Minibinder variants against a Tc1-like transposase domain

A cysteine surrounded by acidic side chains marked the site, on a helix lying beside an exposed strand. The target was a Tc1-like transposase DDE domain-containing protein from Chloroflexineae, and the binder had 82 residues. All structures and binding effects here were model predictions, and experiments might show otherwise.

Target: MEEFKAEVVERISAAIPADNDKPLNVWTQDESRWGLITILRRRITLEGVKPILKTQHQYDNSWLYGAVAPESGERFFLLLPRLDATNMQIFLDQFAEAHVDTFNVMLMDRSGAHTAKCLRIPDNIALVFFAPACPELNPTERLWEDLRGKLAGQCFAHLDCLEDELCAHLEQYTDSVVQSLTGYPYLREAINAVCS

Starting binder: MEEIEFSGNLRLIFKGISEELKEEVIEIVKKSKKTKDIKKIVVKKTENASQARIRLPEGFIVRHSNKAESALKSFLKYFLEQ

Predicted starting complex, target first:
């Protein structure tokens, strides 16, 4: 991880095409799993112990794909049904269409979905990979921690409740709050060095 | 906030969206063959966010960012026109 911090300026710089004529933007990317919390409550009756289940197979998890730009506080989220190469391709395509005016360097982990051979990288995106197994390098993890703190202690019985609560909290983030959460010194310094 | 009931069961909910984008979204939904299982579509813009939601029987799909509302149309086309 310390080796990555020492090399990040060079890695970002190397990812930018030599003929790039667009302003640069740097993003950190990650996925977070969100699901209904099924609470098993055991009830003791005269007939014995019988669990009461709220069993739902119509929805177990949703995946929040997110990219944040630490310098600006910009953020881009998709909630998608699965973590796989197909959904990663959707994320990249939708991100690219929303950010046509910049060249975007996206820092992410080296997961199977991120390295799939079928993955087509849009022209305005370049991927840079974090050091293996170092979530502490990724500012988007701090955003997930903050979001989970806001939802802590809540149990969602229905998809409607989970959707509503996630979306409501995402709406409350401002550029300034996101900058504060994700403005890691090593990355801010690297972005400044690249953009100077 | 504006709500439109479509085909008896599908609810379209708009907040802070231009009349042009609202009309375009309605046309996308009218032409779609995938809406009979969709319960709700929300398209909204506030000062800090643009958001589109599609409620499905098995889950939901959301796009959220602080980008211009025009990108919401591309998102809805992708999921509704396939």
């Amino acid at each position: 991880m310390e080796e990555f911090k020492a090399e990040v300026v060079e890695r970002i710089s190397a990812a930018i095409p030599a003929d790039n004529d667009k302003p640069l933007n740097v993003w950190t990317q990650d996925e977070s799993r969100w699901g209904l919390i099924t609470i098993l409550r055991r009830r003791i009756t005269l007939e014995g112990v019988k669990p009461i289940l709220k069993t739902q197979h119509q929805y177990d998890n949703s995946w929040l794909y997110g990219a944040v730009a630490p310098e600006s506080g910009e953020r881009f989220f998709l909630l998608l049904p699965r973590l796989d190469a197909t959904n990663m391709q959707i994320f990249l395509d939708q991100f690219a269409e929303a950010h046509v005016d910049t060249f975007n360097v996206m820092l992410m982990d080296r997961s199977g979905a991120h390295t799939a051979k079928c993955l087509r990288i849009p022209d305005n995106i370049a991927l840079v990979f974090f050091a293996p197994a170092c979530p502490e390098l990724n500012p988007t993890e701090r955003l997930w921690e903050d979001l989970r703190g806001k939802l802590a202690g809540q149990c969602f019985a229905h998809l409607d409740c989970l959707e509503d609560e996630l979306c409501a909290h995402l709406e409350q983030y401002t550029d300034s709050v996101v900058q504060s959460l994700t403005g890691y010194p090593y990355l801010r310094e690297a972005i400044n060095a690249v953009c100077s | 906030m504006e709500e439109i009931e479509f085909s008896g069961n599908l609810r379209l909910i708009f907040k802070g969206i231009s009349e042009e984008l609202k009309e375009e979204v309605i046309e996308i939904v009218k032409k779609s063959k995938k809406t009979k299982d969709i319960k709700k579509i929300v398209v909204k813009k506030t000062e800090n966010a643009s958001q589109a939601r599609i409620r499905l029987p098995e889950g939901f799909i959301v796009r959220h960012s602080n980008k211009a509302e025009s990108a919401l149309k591309s998102f809805l086309k992708y999921f509704l026109e396939q």

The binder's fifth strand paired with the target strand through backbone hydrogen bonds, from Val62 to target Leu79 and from His64 to target Phe77. Its fourth strand faced the helix bearing target Cys167, and its second helix lay against target Ile90 and Gln94. Every swap below was made in the binder, on the best design so far.

Variant 1. The swaps were p.Phe60Tyr, p.Arg63Ile and p.Lys67His. Phe60 had rested against target Ser62, Leu79, Leu159, Leu162 and Glu163, Arg63 had lain on target Phe76 and Leu78, and Lys67 had formed a salt bridge with target Glu74 and touched His99. Predicted affinity was essentially unchanged, and the starting design stayed. Tyr60 left the leucines and hydrogen-bonded to target Asp164, Ile63 kept the same neighbors, and His67 hydrogen-bonded to target Glu74 and His99. Gains and losses may have cancelled.

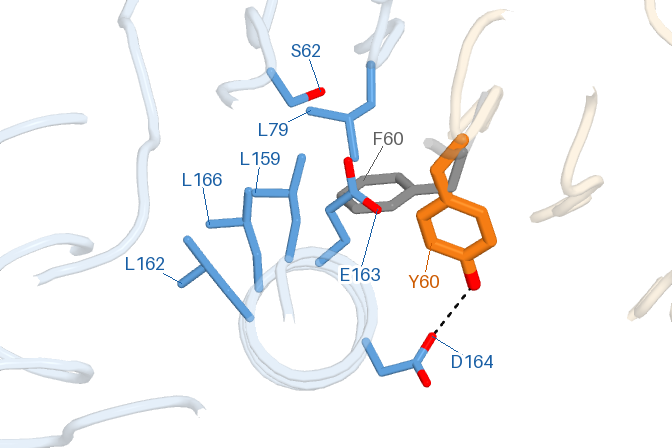
The p.Phe60Tyr swap near target Leu79, Leu159, Glu163 and Asp164, with the old side chain gray, the new one orange and target residues blue. The close-ups each come from a single predicted structure, whose polar contacts are dashed; a bond that most other predictions lack is treated as absent in the text.

Variant 2. This variant combined p.Gly59Glu, p.Phe60Lys and p.His64Lys. Gly59 had grazed target Tyr59 and Leu159, and Phe60 had sat among the target leucines. His64, besides pairing with target Phe77, had touched Leu170 and Glu171 and hydrogen-bonded to the Leu170 backbone. By the model, the variant was far less likely to bind, and it was dropped. It could not be placed reliably on the target, so no new contacts could be read. Three charged side chains along the pairing strand may have been too costly to bury, though none could be blamed individually.

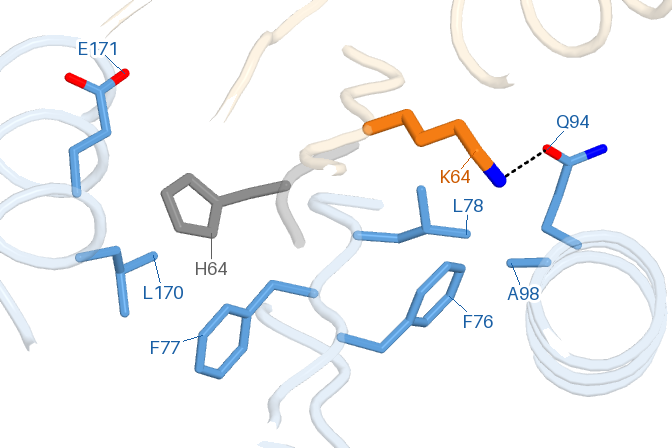
The p.His64Lys swap, with target Phe77, Leu170 and Glu171.

Variant 3. Binder Lys44, which lay against target Glu171 and formed a salt bridge with it, was changed by p.Lys44Arg. The modelled interface was about as good as before, and lysine stayed. Arginine kept the salt bridge, while binder Gln51 and Arg53 lost their bonds to that glutamate. Either positive side chain appeared to serve.

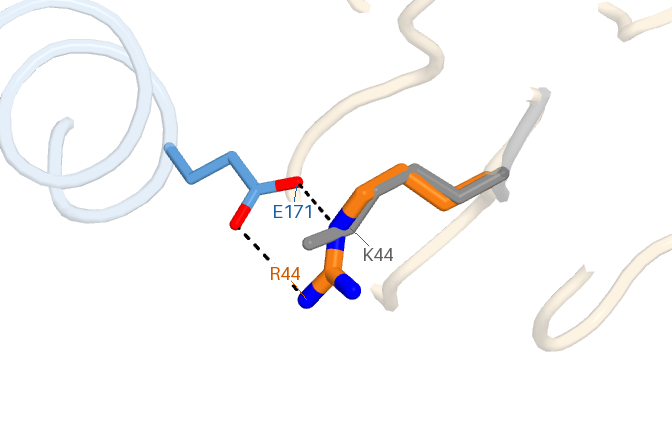
The p.Lys44Arg swap beside target Glu171.

Variant 4. The swap p.Leu56Ile altered a fourth-strand residue that had no lasting contact with the target. It was computed to be unfavorable and was discarded. Isoleucine made no lasting contact either, but binder Arg53 came away from target Cys167, and binder Phe79 from target Ile90. Branching closer to the backbone may have disturbed the binder's own packing, an explanation that the contacts could not confirm.

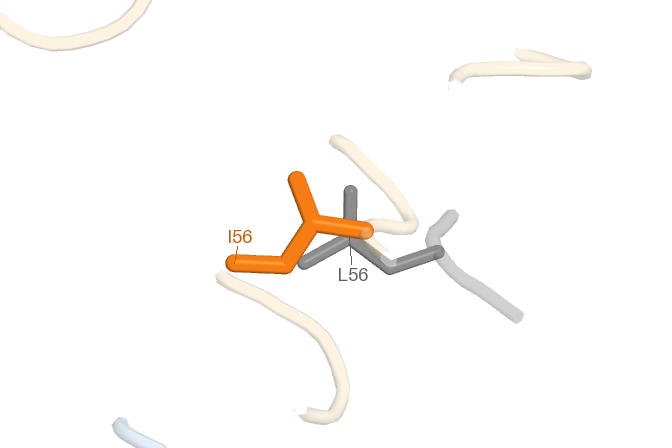
The p.Leu56Ile swap, with no target residue near enough to draw.

Variant 5. Here p.Arg63Leu replaced the arginine lying across target Phe76 and Leu78. Predicted affinity increased, and this became the best design so far. Leu63 covered the same two residues, and binder Phe75 traded its packing against target Gln94 for a backbone hydrogen bond to it. Leucine probably suited this nonpolar patch because it covered it without bringing a charge. The similar isoleucine had brought no net gain in variant 1, but two other swaps had accompanied it.

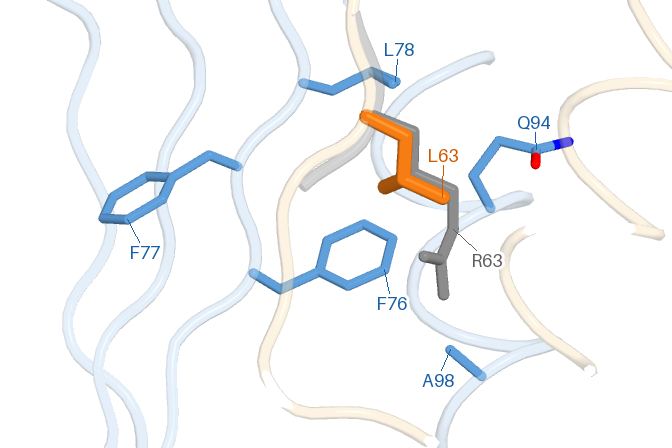
The p.Arg63Leu swap, with target Phe76, Leu78 and Gln94.

Variant 6. The next set was p.Gln51Met, p.Arg53Lys and p.Glu58Lys. Gln51 had touched target Cys167 and hydrogen-bonded to Glu171. Arg53 had lain on target Glu163 and Cys167, with salt bridges to Asp164 and Glu171, while Glu58 had only brushed target Tyr59 and Leu159. The modelled interface deteriorated, so the set was not kept. Met51 hardly reached the helix, Lys53 retained only the bridge to target Asp164, and Lys58 made no stable contact. Thinner coverage around target Cys167 was a plausible cause, though the swaps were not separated.

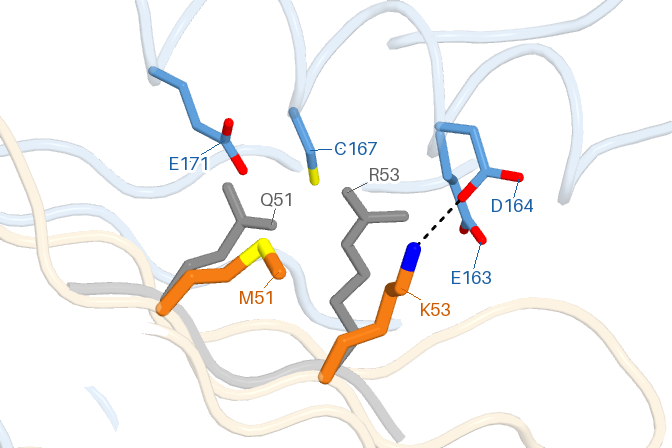
The p.Arg53Lys and p.Gln51Met swaps facing target Glu163, Asp164, Cys167 and Glu171.

Variant 7. The swap p.Ile61Val shortened a side chain that had only skimmed target Leu79 and Leu80. The variant was about equally likely to bind, by the model, and was set aside. Val61 settled against target Leu80, while a few contacts with the acidic helix lapsed. Both branched side chains seemed to fit.

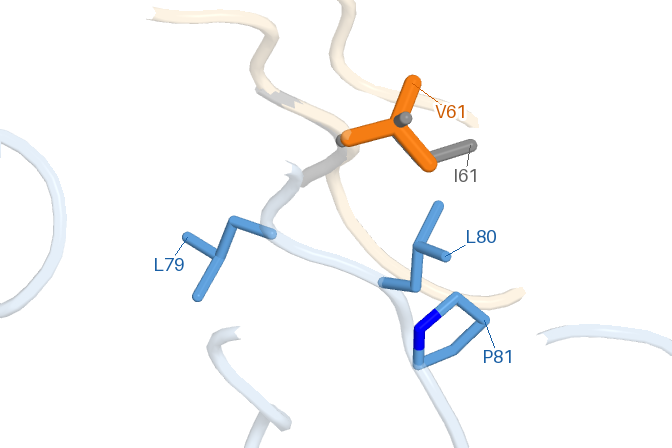
The p.Ile61Val swap near target Leu79, Leu80 and Pro81.

Variant 8. In the binder's first helix, p.Val25Ala trimmed a residue that lay clear of the target. The swap was computed to be neutral and was not retained. Alanine also stayed clear. Contacts appeared from binder Ala49 to target Glu171 and from binder Asn66 to target Asp175, without evident benefit.

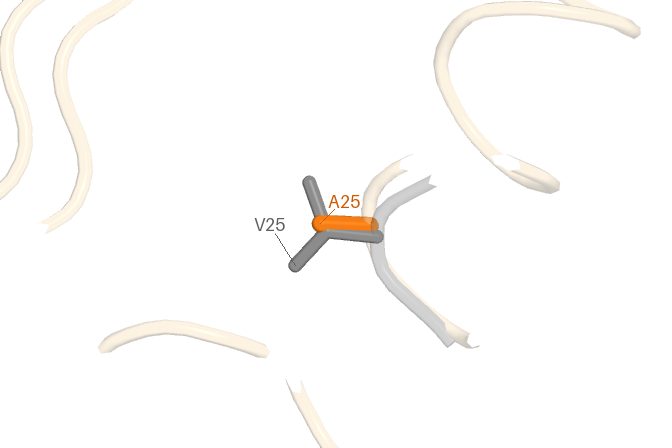
The p.Val25Ala swap, with no target residue within drawing range.

Variant 9. Three swaps fell on the pairing strand: p.Ile61Val, p.His64Asp and p.Ser65Thr. Ile61 had been marginal to the interface, His64 had lain against target Phe77, Leu170 and Glu171, and Ser65 had touched target Phe76. The modelled interface improved, and all three were carried forward with Leu63. Val61 remained marginal. Asp64 kept the strand pairing and the contacts with target Phe77 and Leu170, and it hydrogen-bonded to the Glu171 backbone. Thr65 stayed on target Phe76 and added a hydrogen bond to the Arg75 backbone. Nearby, binder Arg53 lost its salt bridges, while binder Arg55 gained one to target Asp164. Since Val61 alone had been neutral, the gain probably involved position 64, position 65 or both. Threonine generally favors strands and may have steadied this one.

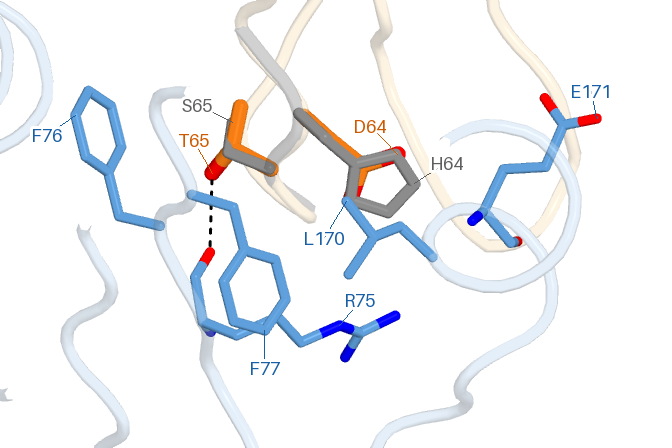
The p.His64Asp and p.Ser65Thr swaps, with target Arg75, Phe76, Phe77, Leu170 and Glu171.

Variant 10. With p.Asp64Glu, one methylene was added to the residue that touched target Phe77 and Leu170 and bonded to the Glu171 backbone. The swap was expected to hurt, and aspartate stayed. Glu64 preserved the strand pairing but brought its negative charge close to that of target Glu171. Repulsion was the likely cost, one that the shorter aspartate had apparently avoided.

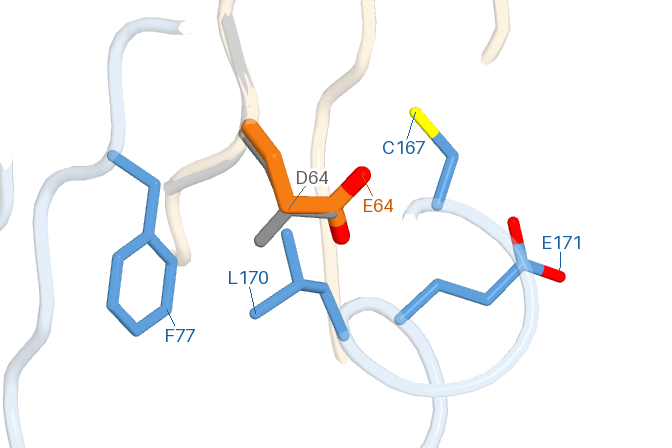
The p.Asp64Glu swap among target Phe77, Cys167, Leu170 and Glu171.

Variant 11. This variant carried p.Ala49Ser, p.Leu56Phe and p.Phe60Ser. Ala49 had touched target Glu171, Leu56 had made no lasting contact, and Phe60 had by now come to rest on target Leu79, Glu163 and Cys167. Predicted affinity held about level, and none was adopted. Ser49 kept its contact, and Phe56 stayed off the target. Ser60 hydrogen-bonded to target Glu163, with which binder Arg53 formed a salt bridge. These polar bonds may have offset the lost ring. The tolerance of Phe56 suggested that the trouble with Ile56 had been shape rather than size.

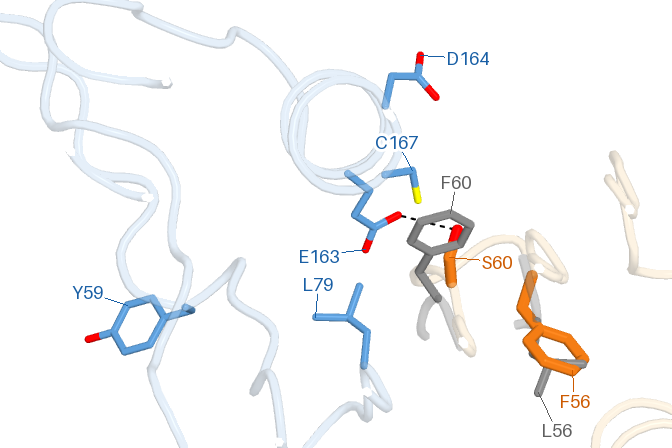
The p.Phe60Ser and p.Leu56Phe swaps, with target Tyr59, Leu79, Glu163 and Cys167.

Variant 12. The swaps p.Ala49Ser and p.Phe60Ser, at residues touching target Glu171 and target Leu79, Glu163 and Cys167 respectively, returned with p.Gly8Tyr, in a loop that did not engage the target. The set was computed to be neither favorable nor unfavorable, and the best design so far stood. Tyr8 made no lasting contact, Ser49 stayed on target Glu171, and Ser60 again bonded to target Glu163. An aromatic ring at position 60 thus seemed dispensable in this background.

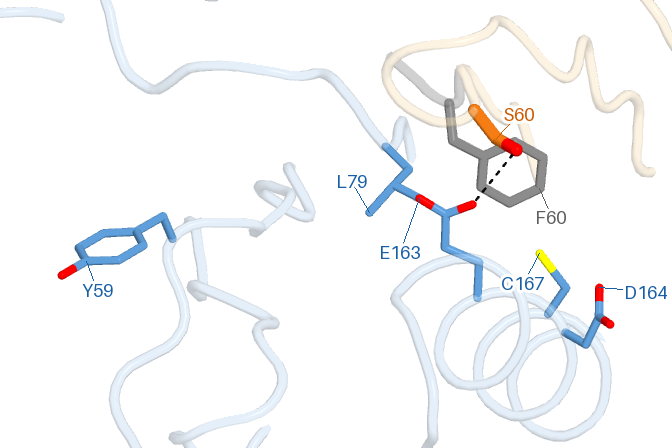
The p.Phe60Ser swap near target Leu79, Glu163, Asp164 and Cys167.

Variant 13. The swaps were p.Glu20Lys, p.Asp37Glu and p.Ser74Asn. Of the old residues, only Ser74 had engaged the target, through a hydrogen bond to Glu97. The modelled interface neither improved nor deteriorated, and the swaps were left behind. Lys20 and Glu37 stayed off the target, and Asn74 only grazed target Gln94 and Glu97. The lost bond may have been worth little.

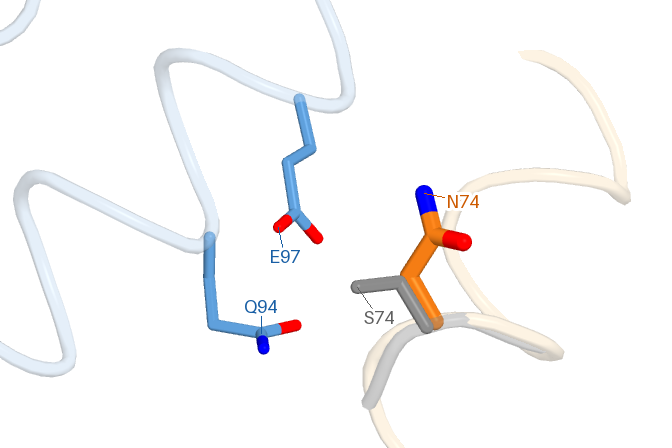
The p.Ser74Asn swap beside target Gln94 and Glu97.

Variant 14. This set comprised p.Gln51Glu, p.Phe60Trp and p.Val62Leu. Gln51 had hydrogen-bonded to the target Cys167 backbone, Phe60 had covered target Leu79, Glu163 and Cys167, and Val62 had paired with target Leu79 while touching Cys167. Predicted affinity decreased, and the variant was dropped. Glu51 lost the hydrogen bond and placed a negative charge beside target Glu171. Trp60 shifted off target Leu79 and bonded to Asp160, while Leu62 kept the valine's contacts. Repulsion like that inferred in variant 10 was plausible, although either larger side chain could have contributed.

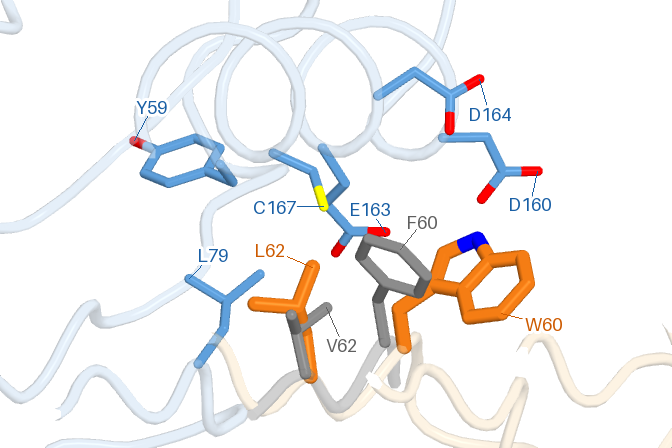
The p.Phe60Trp and p.Val62Leu swaps, with target Leu79, Asp160, Glu163 and Cys167.

Variant 15. Here p.Asp64Ser came with p.Lys67Arg and p.Tyr78Asn. Asp64 had touched target Phe77 and Leu170 and bonded to the Glu171 backbone, Lys67 had lain on target Ala98 and His99, and Tyr78 had rested on target Ile90. Together they were expected neither to help nor to hurt, and they were not kept. Ser64 held the strand pairing but lost the bond to target Glu171. Arg67 formed salt bridges with target Glu74 and Asp101, while Asn78 scarcely reached target Ile90. The new bridges may have balanced the losses.

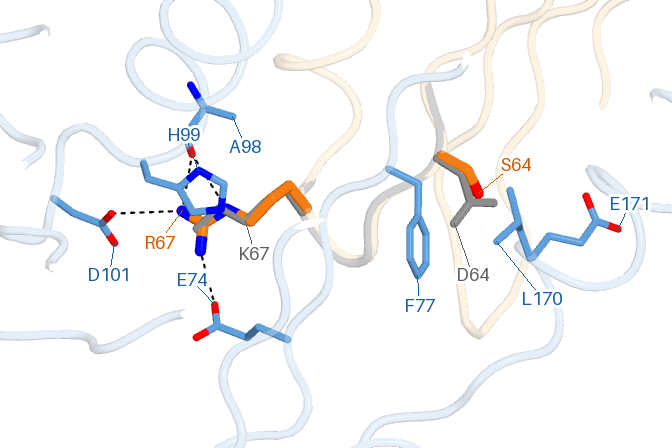
The p.Asp64Ser and p.Lys67Arg swaps, with target Glu74, Phe77, His99, Asp101 and Leu170.

Variant 16. The swap p.Ser74Asn was made alone, again replacing the hydrogen-bond partner of target Glu97. Predicted affinity stayed about the same, and serine remained. Asn74 once more only brushed target Gln94 and Glu97, supporting the inference that this bond mattered little.

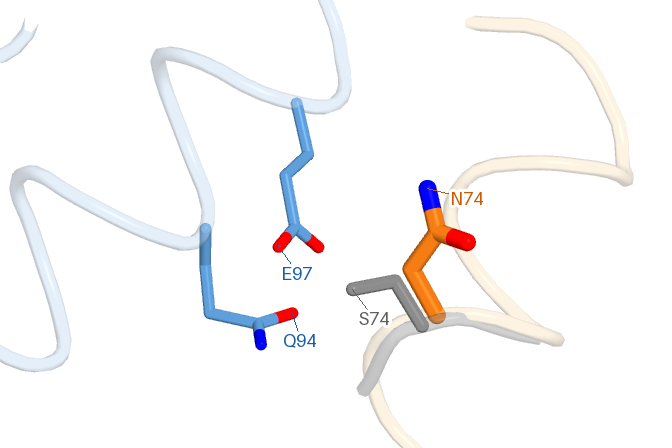
The p.Ser74Asn swap near target Gln94 and Glu97.

The best design overall was variant 9, which differed from the start by p.Ile61Val, p.Arg63Leu, p.His64Asp and p.Ser65Thr. It was more likely to bind than the start, by the model, and its interface was predicted with confidence.

Final binder: MEEIEFSGNLRLIFKGISEELKEEVIEIVKKSKKTKDIKKIVVKKTENASQARIRLPEGFVVLDTNKAESALKSFLKYFLEQ

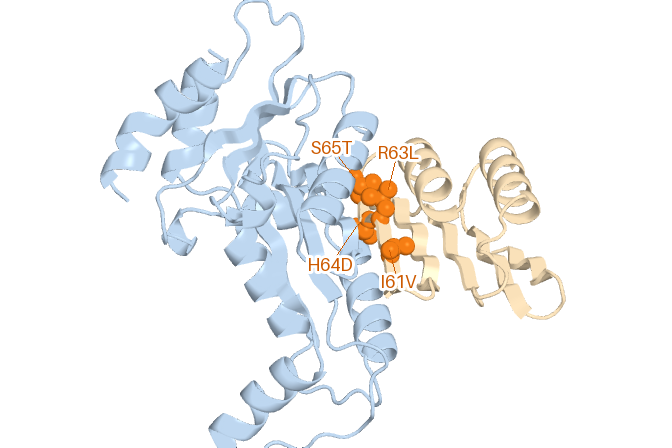
The whole final complex, with the target pale blue, the binder pale orange and the side chains that differ from the start as orange spheres.

For this target, the predictions favored a binder strand paired with target Phe77 and Leu79 through binder positions 64 and 62. They favored valine at 62, leucine at 63 over target Phe76 and Leu78, and a short aspartate at 64 together with threonine at 65. Toward the helix bearing target Cys167, the preferred design kept neutral, polar Gln51 and positive Lys44, Arg53 and Arg55, whose partners among the target's acidic residues shifted between variants. Binder Phe75, Tyr78 and Phe79 covered target Leu78, Leu80 and Ile90. There was latitude at binder positions 44 (lysine or arginine), 61 (isoleucine or valine), 74 (serine or asparagine) and, alongside other swaps, 60 (phenylalanine, tyrosine or serine). The predictions argued against glutamate near target Glu171, clearly at binder position 64 and possibly at 51. They also disfavored isoleucine at 56, the combination of Met51, Lys53 and Lys58, and above all the joint introduction of Glu59, Lys60 and Lys64 along the pairing strand.